# Nanobody mutations against rhamnose mutarotase

The target was rhamnose mutarotase from Dikarya.

Target sequence: MTDHQKNTSTPSREAKRVCQVITIKAKYLDEYKQIHANAWPGVLDGLRRSHIIDFSIHFMPSPPYPATPQSTKHAGGGERDADPIAGLLITTFEYLGDDLEGDMARLAEDEETRRWWKLTDGMQKSLIEGATGSQDGPWWYECEEVFRME

Starting nanobody, numbered sequentially along the chain: QVQLVETGGGLVQPGGSLRLSCTASGFTFKISLMNWVRQAPGKGLEWLSGISRSGKNTYYADSVKGRFTISRDNAKNTLYLQMNSLQPDDTAVYFCAKEKFLFPFSTFGLDRLDYWGQGTQVTVSS

In silico complex, binder last:
Amino acid sequence: MTDHQKNTSTPSREAKRVCQVITIKAKYLDEYKQIHANAWPGVLDGLRRSHIIDFSIHFMPSPPYPATPQSTKHAGGGERDADPIAGLLITTFEYLGDDLEGDMARLAEDEETRRWWKLTDGMQKSLIEGATGSQDGPWWYECEEVFRME
Amino acid sequence: QVQLVETGGGLVQPGGSLRLSCTASGFTFKISLMNWVRQAPGKGLEWLSGISRSGKNTYYADSVKGRFTISRDNAKNTLYLQMNSLQPDDTAVYFCAKEKFLFPFSTFGLDRLDYWGQGTQVTVSS
């Protein structure tokens, strides 16, 4: 038997590995690192209650590739970046629960988690056009997994 | 169990309007990103529109921008698509669809959808 339009697999029944990216504003990079060195205990507890393990955030400086010598896009020739980007934040984690939507719904209702996300939203800039923050719409870009070896 | 039930389709003349509804159950609707997609006869799926959790931000494919309006009522667990200035090329089965993931990890697009309903037929014909 099948879900209506999905007949092959239901990913909610197996461990999931997630990789997501967002950009970090240059002026907040140091603060971002500092607050994660002293992450609020209630935020960490929220992640644990949500069956999230092996959670890490990596920083890749921008530009991640060599600029052409004659490019002015990064320097903004006749324009300046209002909030220059320092690079990418890359988050990975595994989810080991059996009710991802339920766990995420409960996490999204946690007041300390909501205050944390409001703080970190202000430091980040989404790669998704039109995004306004993590609490209303798309925010982090989820990367496609192209290979896994056990 | 996730259920999405589309209603409001039907036969309409060119230039006409229809409002589709989608009633959701079995998941936390208010934190889910929602979409409309369609499938014309003999064609693949086409993503049409997406909407943020609060409904404040809406997103449209170029083919429907300016003619279609997505909205949601989180108190009623209902998603809507107002379709104006309908043309014969809009003839299709229309599906409401739930994104694979929740806060804060979501994006829009066909490759991100994990559940959709049975669809509702819209036929634009004189």
């Amino acid at each position: 038997m099948t879900d209506h339009q999905k007949n092959t697999s239901t990913p909610s029944r197996e461990a999931k590995r997630v990789c997501q990216v967002i950009t970090i504003k240059a002026k907040y990079l140091d603060e971002y690192k500092q607050i994660h060195a002293n992450a609020w205990p209630g935020v960490l507890d929220g992640l644990r209650r949500s069956h999230i393990i092996d959670f890490s955030i990596h920083f890749m400086p921008s530009p991640p590739y060599p600029a052409t010598p004659q490019s002015t896009k990064h320097a903004g020739g006749g324009e300046r970046d209002a909030d220059p980007i320092a690079g990418l934040l890359i988050t990975t984690f595994e989810y080991l629960g059996d009710d991802l939507e339920g766990d995420m719904a409960r996490l999204a209702e946690d007041e300390e988690t909501r205050r944390w996300w409001k703080l970190t939203d202000g430091m980040q800039k989404s790669l998704i056009e039109g995004a306004t923050g993590s609490q209303d719409g798309p925010w982090w870009y989820e990367c496609e997994e192209v290979f896994r070896m056990e | 169990q996730v259920q999405l039930v589309e209603t409001g389709g039907g036969l309409v003349q060119p230039g006409g309007s229809l409002r589709l509804s989608c009633t959701a159950s079995g998941f936390t609707f208010k934190i889910s990103l929602m979409n409309w997609v369609r499938q014309a006869p003999g064609k693949g799926l086409e993503w049409l529109s997406g909407i943020s959790r609060s409904g404040k931000n809406t997103y449209y494919a170029d083919s429907v921008k300016g003619r279609f309006t997505i909205s949601r009522d989180n108190a009623k667990n209902t998603l809507y698509l107002q379709m104006n200035s309908l043309q014969p090329d809009d003839t299709a089965v229309y599906f409401c669809a739930k994104e694979k993931f929740l806060f804060p990890f979501s994006t829009f697009g066909l490759d991100r959808l994990d559940y959709w309903g049975q669809g509702t037929q819209v036929t634009v014909s004189s």

Every structure and outcome described here was predicted by a model, and none was measured in an experiment.

## CDR3 near target E142 and W117

Step 1 made three mutations in the binder: K to R at position 100, F to N at position 101 and R to S at position 112. According to the prediction, the variant bound better than the starting design. Binder K100 had made no steady contact, whereas R100 lay against target L100 and formed a salt bridge with target E142. That bridge had belonged to binder R112, whose serine replacement only grazed the glutamate. Binder position 101 traded contact with target E142 for target M104. Relocating the salt bridge may have helped, though no mutation was isolated. All three were carried forward as the baseline.

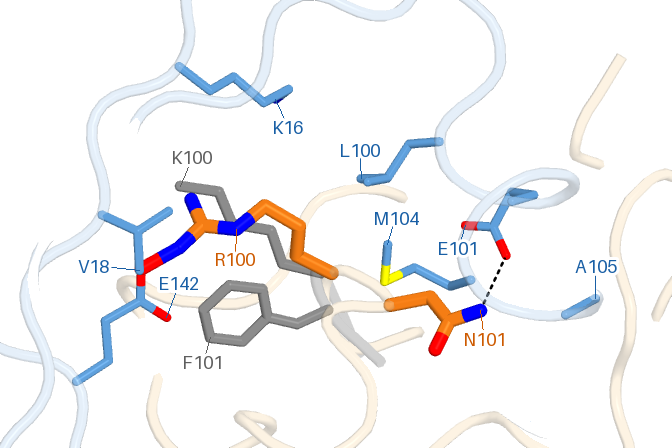
F to N at position 101 and K to R at position 100, with old side chains in gray, new ones in orange and target residues, including L100, M104 and E142, in blue. Only one of the repeated predictions is pictured each time, with dashes for its possible hydrogen bonds; only those that persist from model to model count as bonds in the text.

Step 2 changed P to L at position 104. The predicted outcome was a less stable complex than the baseline. The proline had rested against target W117 and S134, and the leucine variant could not be placed with confidence. A ring may suit the tryptophan surface better than a branched chain does. The baseline stood.

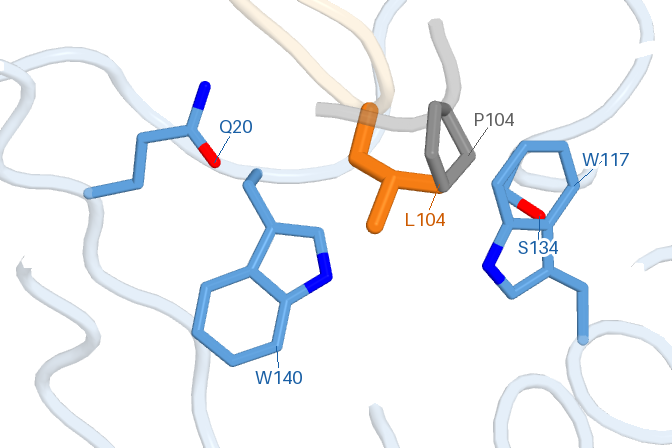
P to L at position 104, with target Q20, W117, S134 and W140.

## CDR2 and target D136, with neighboring CDR3 contacts

Step 3 combined R to N at position 53 with S to H at position 54. Versus the baseline, this variant was predicted to be a far weaker binder. Binder R53 had hydrogen-bonded to the backbone of target S134 and D136, while binder S54 held D136 through both backbone and side chain. No reliable pose emerged for the variant. A bulky histidine may have been unable to reproduce the serine's close bonding, but losing the arginine could have mattered as much.

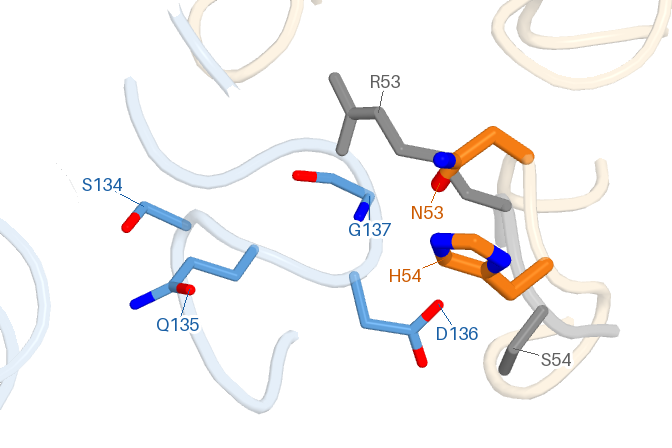
R to N at position 53 and S to H at position 54, beside target S134 through G137.

Step 4 introduced S to D at position 54, F to T at position 103 and P to K at position 104. In the computational screen, the set was predicted to weaken binding greatly, and it left the binding geometry uncertain. Aspartate would put a negative charge where serine had donated a hydrogen bond to target D136. Threonine removed a ring that had touched target A108, W117 and Q135, and lysine added charge where proline had met target W117. Any of these could have contributed.

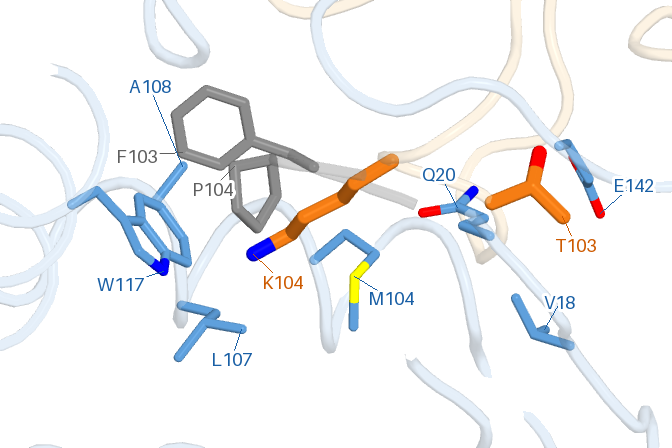
F to T at position 103 and P to K at position 104, laid onto the earlier design's pose, with target residues including M104, A108 and W117.

Step 5 changed N to H at position 57. It was flagged as leaving predicted affinity about the same. The asparagine had hydrogen-bonded to target T132 and D136. Histidine kept the bond to T132 and also packed against it, which perhaps offset the lost bond to D136. The baseline retained N57.

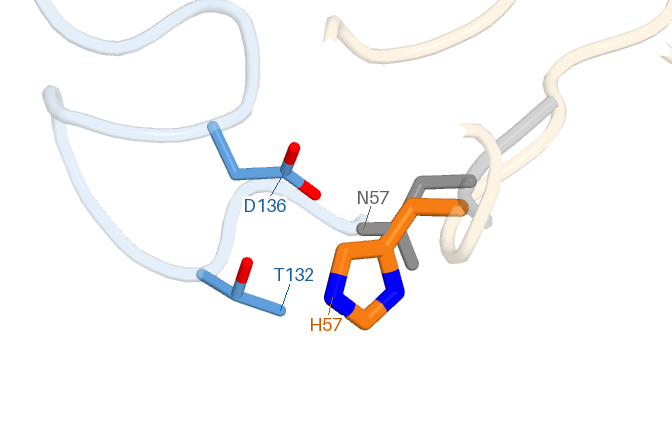
N to H at position 57, with target T132 and D136.

## CDR1 and CDR3 along the target helices

Step 6 paired I to K at position 31 with N to P at position 101. The expected effect on affinity was strongly detrimental. Binder I31 had sat against target A105, and binder N101 against target M104, both in a helix. The variant had no dependable placement. Lysine would bring charge to a nonpolar contact and proline would restrict the CDR3 backbone, so either was a plausible cause.

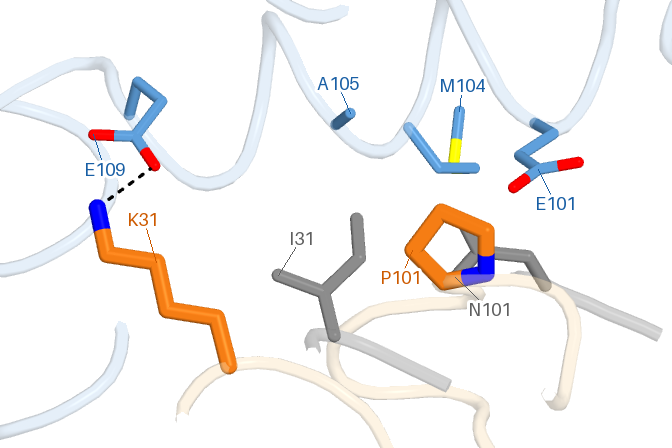
N to P at position 101 and I to K at position 31, with target E101, M104, A105 and E109.

Step 7 made three mutations: P to A at position 104, T to V at position 107 and F to I at position 108. According to the prediction, the variant bound far worse than the baseline, and its pose was unresolved. Binder T107 had hydrogen-bonded to the backbone of target W140 and touched target Y141 and E142. Valine has a similar shape but lacks the hydroxyl. The other mutations removed rings that had lain against target W117 and P138, so several modest losses may have added up.

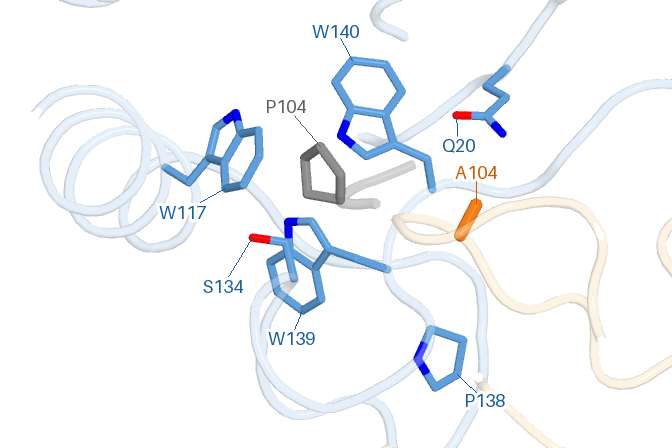
P to A at position 104, laid onto the earlier design's pose, with target residues including W117, S134 and W140.

Step 8 introduced F to L at position 27, F to W at position 103 and P to G at position 104. The modelled outcome was a destabilized complex. In the baseline, binder F27 had touched target E101, while binder F103 and P104 shared target W117. Tryptophan needs more room than phenylalanine, and glycine offers no side chain for packing. Without a trustworthy pose, the loss could not be traced to one mutation.

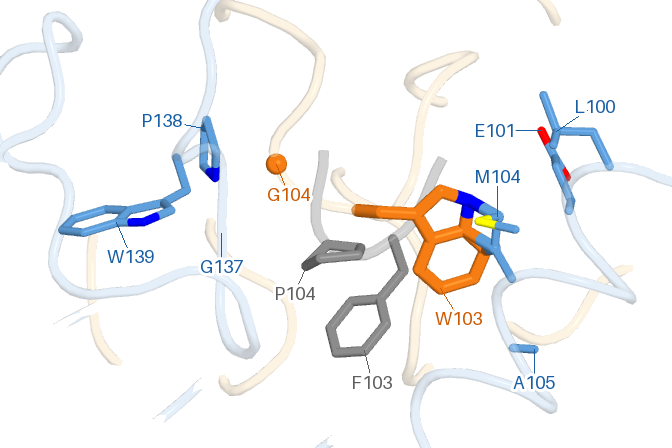
F to W at position 103 and P to G at position 104, with target residues including M104, A105 and P138.

Step 9 changed only F to G at position 103. Against the baseline, the variant was expected to be much the weaker binder. The phenylalanine had packed among target A108, W117 and Q135, and the glycine variant settled into no clear position. This isolated binder F103 as important, probably because its ring covered a largely nonpolar patch, although added loop flexibility could also have hurt.

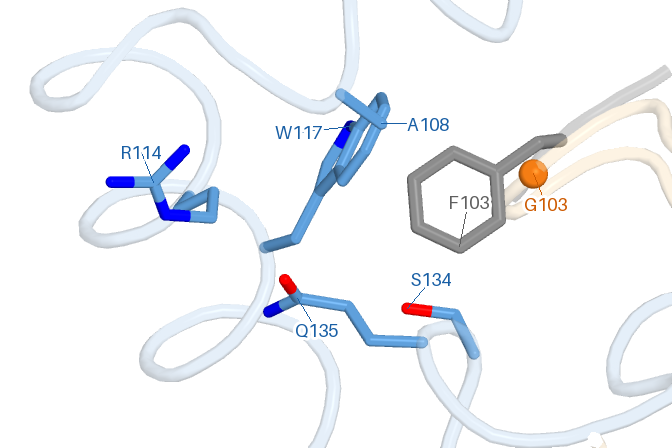
F to G at position 103, with target residues including A108, W117 and Q135.

Step 10 combined N to F at position 101 with P to F at position 104. The screen predicted that the pair would weaken binding. Binder N101 had contacted target M104, and binder P104 had contacted target W117 and S134. The new contacts could not be established, nor could the step show whether one phenylalanine or the combination was responsible. The pair was dropped.

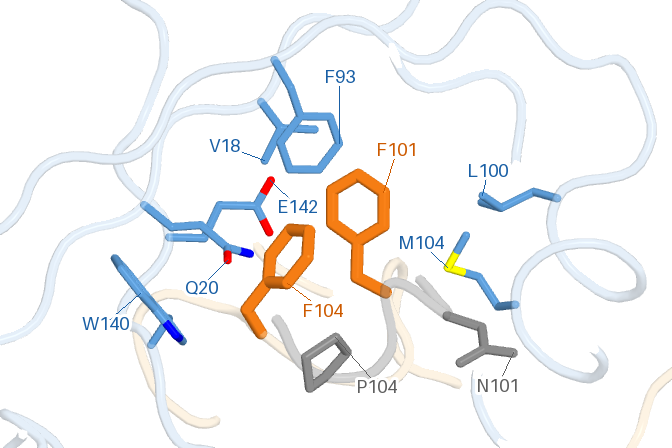
P to F at position 104 and N to F at position 101, laid onto the earlier design's pose, with target residues including Q20, M104 and W140.

## The CDR2 turn and the middle of CDR3

Step 11 introduced R to P at position 53, N to W at position 101 and F to G at position 103. It was flagged for a large predicted loss of affinity, with no credible pose. The glycine had already been damaging alone. Proline also lacks the backbone NH and long side chain of arginine, which probably compromised bonding to target S134 and D136. Any effect of tryptophan near target M104 could not be separated out.

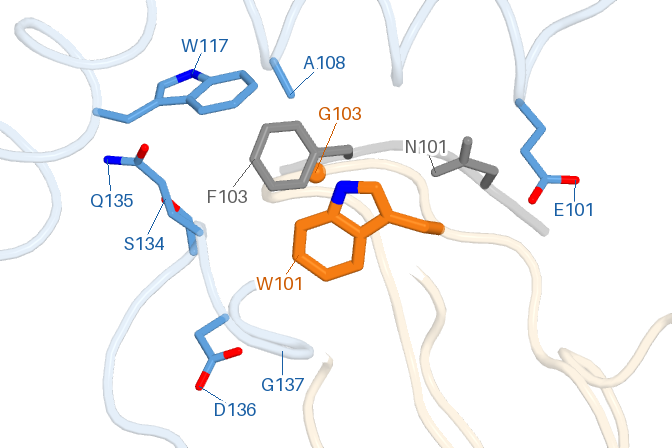
F to G at position 103 and N to W at position 101, with target residues including A108, W117 and Q135.

Step 12 paired K to G at position 56 with E to S at position 99. The computed effect on affinity was strongly beneficial. The contacts explained little of this: binder position 56 only brushed target D136 before and after, and position 99 had no steady partner in either design. Elsewhere, binder F105 gained contact with target T91. Glycine may have eased the CDR2 turn, or serine may have let CDR3 settle differently. Both mutations entered the baseline.

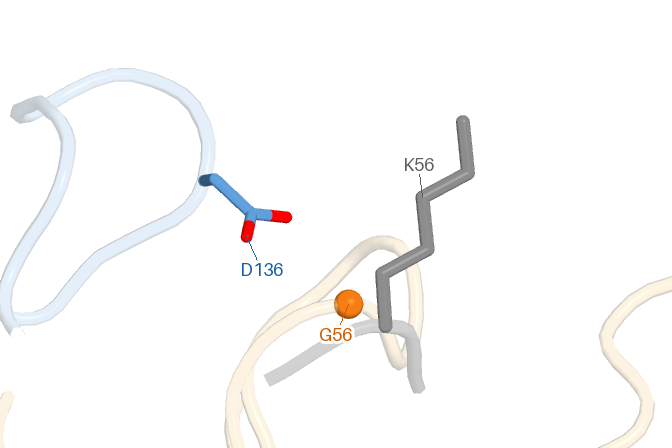
K to G at position 56, with target D136.

Step 13 combined G to A at position 55 with F to E at position 105. The predicted outcome was a far less stable complex, and no firm pose was found. Binder G55 had no steady contact, but binder F105 had nestled among target Q20, F55, T91, F93, W117 and W140, with a backbone hydrogen bond to Q20. Burying a carboxylate in this aromatic pocket would probably be costly. Alanine might also have strained the CDR2 turn.

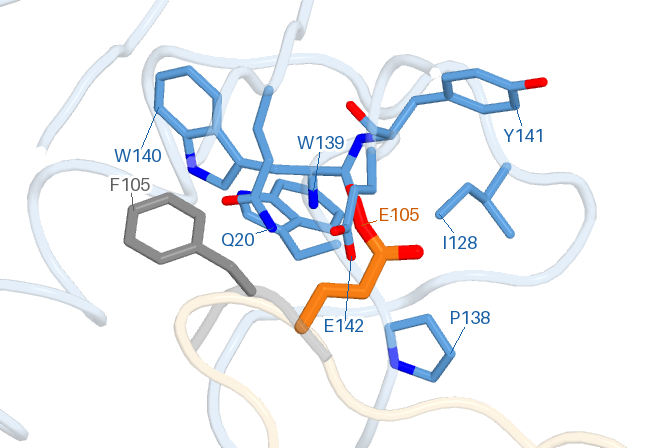
F to E at position 105, with target residues including Q20, P138 and W140.

Step 14 changed S to Y at position 106. Versus the baseline, the variant was modelled as a far weaker binder. The serine had made only glancing contact with target P138, and the tyrosine variant could not be positioned reliably. A large ring may have crowded the interface or disturbed the loop carrying binder F105. Sparse contact did not necessarily mean spare room.

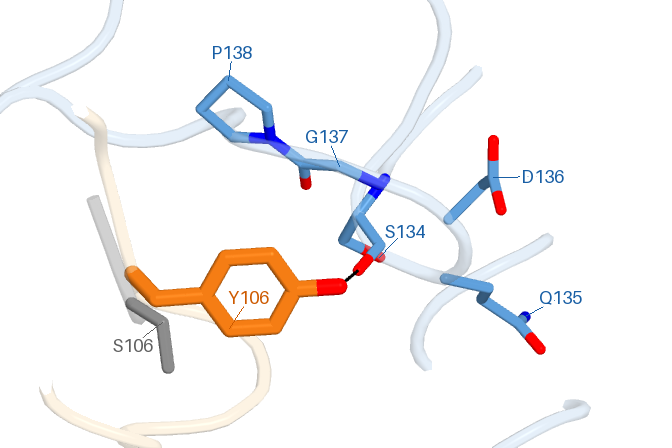
S to Y at position 106, beside target S134 through P138.

Step 15 changed P to F at position 104 on its own. In the screen, this was predicted to strengthen binding. Proline had touched only target W117 in this baseline, whereas phenylalanine reached target T113, W117 and S134. Binder F27 gained contact with target E101. Meanwhile, binder R53 lost its packing with target Q135 and one hydrogen bond to the target D136 backbone, and binder F103 lost target L107.

The broader aromatic contact apparently outweighed those losses, offering something leucine had not. The result of step 10 may therefore have reflected phenylalanine at position 101, or the absence of the step 12 mutations. F104 joined the baseline.

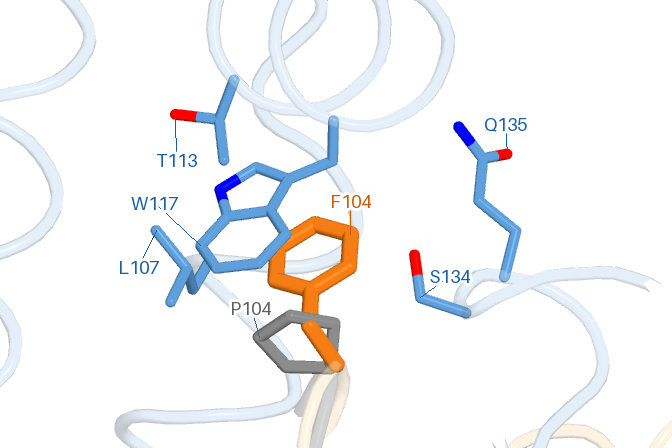
P to F at position 104, with target residues including T113, W117 and S134.

## Around target E101, D136 and P138

Step 16 paired S to H at position 32 with D to H at position 114. The prediction flagged a loss of affinity. Binder H32 formed a hydrogen bond with target E101, which the serine had scarcely reached. Binder H114 made no steady contact, but removed a negative charge from beside that glutamate. However, binder F27 lost its contact with target E101, and binder R100 lost its salt bridge with target E142. These indirect losses may have outweighed the local gains, and the pair was not kept.

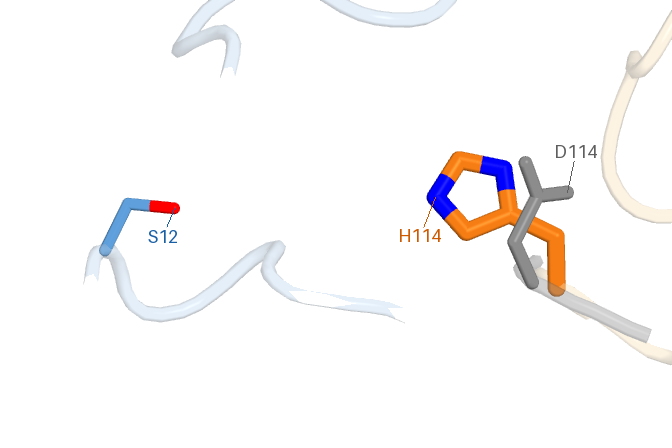
D to H at position 114, with target S12.

Step 17 introduced S to N at position 52, S to V at position 54 and L to I at position 113. The expected effect on affinity was severely detrimental. Both serines had hydrogen-bonded to target D136. Binder N52 merely skimmed target D136 and G137, V54 had no steady partner, and position 113 had none before or after. Binder R53 and N57 also lost bonds to D136. New bonds from binder R53 to the target D136 backbone and from binder N101 to target E101 apparently could not compensate for the disrupted network.

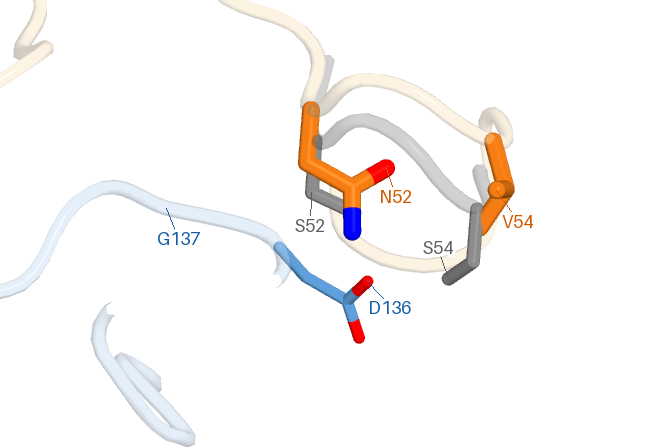
S to N at position 52 and S to V at position 54, with target D136 and G137.

Step 18 changed S to K at position 106. According to the prediction, the variant bound far worse than the baseline. The serine had lain at the edge of target P138, and the lysine variant yielded no convincing arrangement. Since both a flexible cation and an aromatic ring had fared badly here, size was a plausible common cause. The serine stayed.

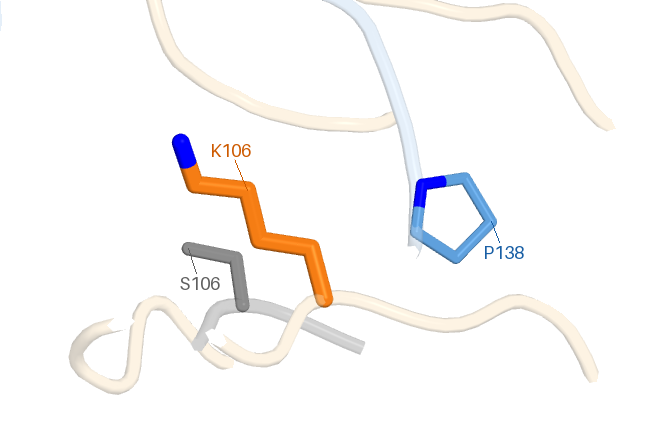
S to K at position 106, with target P138.

## The whole interface

The best design was the baseline from step 15, which had a confidently modelled interface and was predicted to bind far better than the start. It carried K to G at position 56, E to S at position 99, K to R at position 100, F to N at position 101, P to F at position 104 and R to S at position 112.

Final sequence: QVQLVETGGGLVQPGGSLRLSCTASGFTFKISLMNWVRQAPGKGLEWLSGISRSGGNTYYADSVKGRFTISRDNAKNTLYLQMNSLQPDDTAVYFCAKSRNLFFFSTFGLDSLDYWGQGTQVTVSS

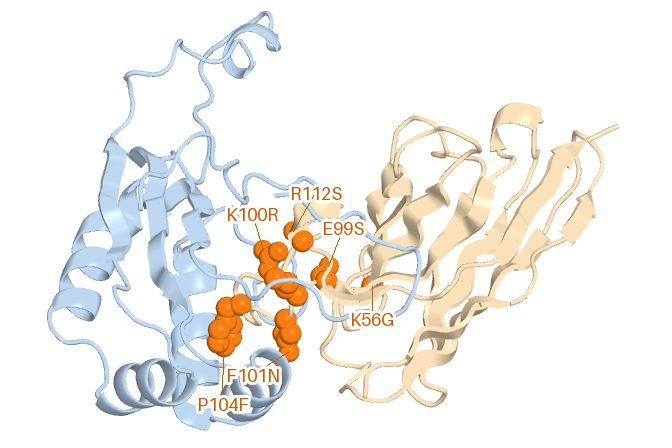
The whole final complex, with the target in pale blue, the binder in pale orange and side chains that differ from the start as orange spheres.

The predictions favored three consecutive phenylalanines in CDR3. In the final design, binder F103 covered target M104 and A108, binder F104 met target T113, W117 and S134, and binder F105 filled the pocket lined by target F55, F93, W117 and W140. Further nonpolar contacts came from binder I31 on target A105, and from binder L33 and F108 on target P138.

They also favored polar partners for the target's acidic residues. Binder S52, R53, S54 and N57 surrounded target D136 with hydrogen bonds, although histidine was tolerated at position 57. Target E142 took a salt bridge from binder R100 and a hydrogen bond from binder S112, while target E101 paired with binder K98. Binder G56 and S99 were favored together, for reasons the contacts left unclear.

The predictions argued against removing the ring at binder position 103 or placing a large residue at position 106. With less certainty, because the mutations came in groups, they also disfavored charge at positions 31 and 105, replacing the small hydroxyl side chains at positions 52 and 54, and gaining a new polar contact at the expense of an established salt bridge.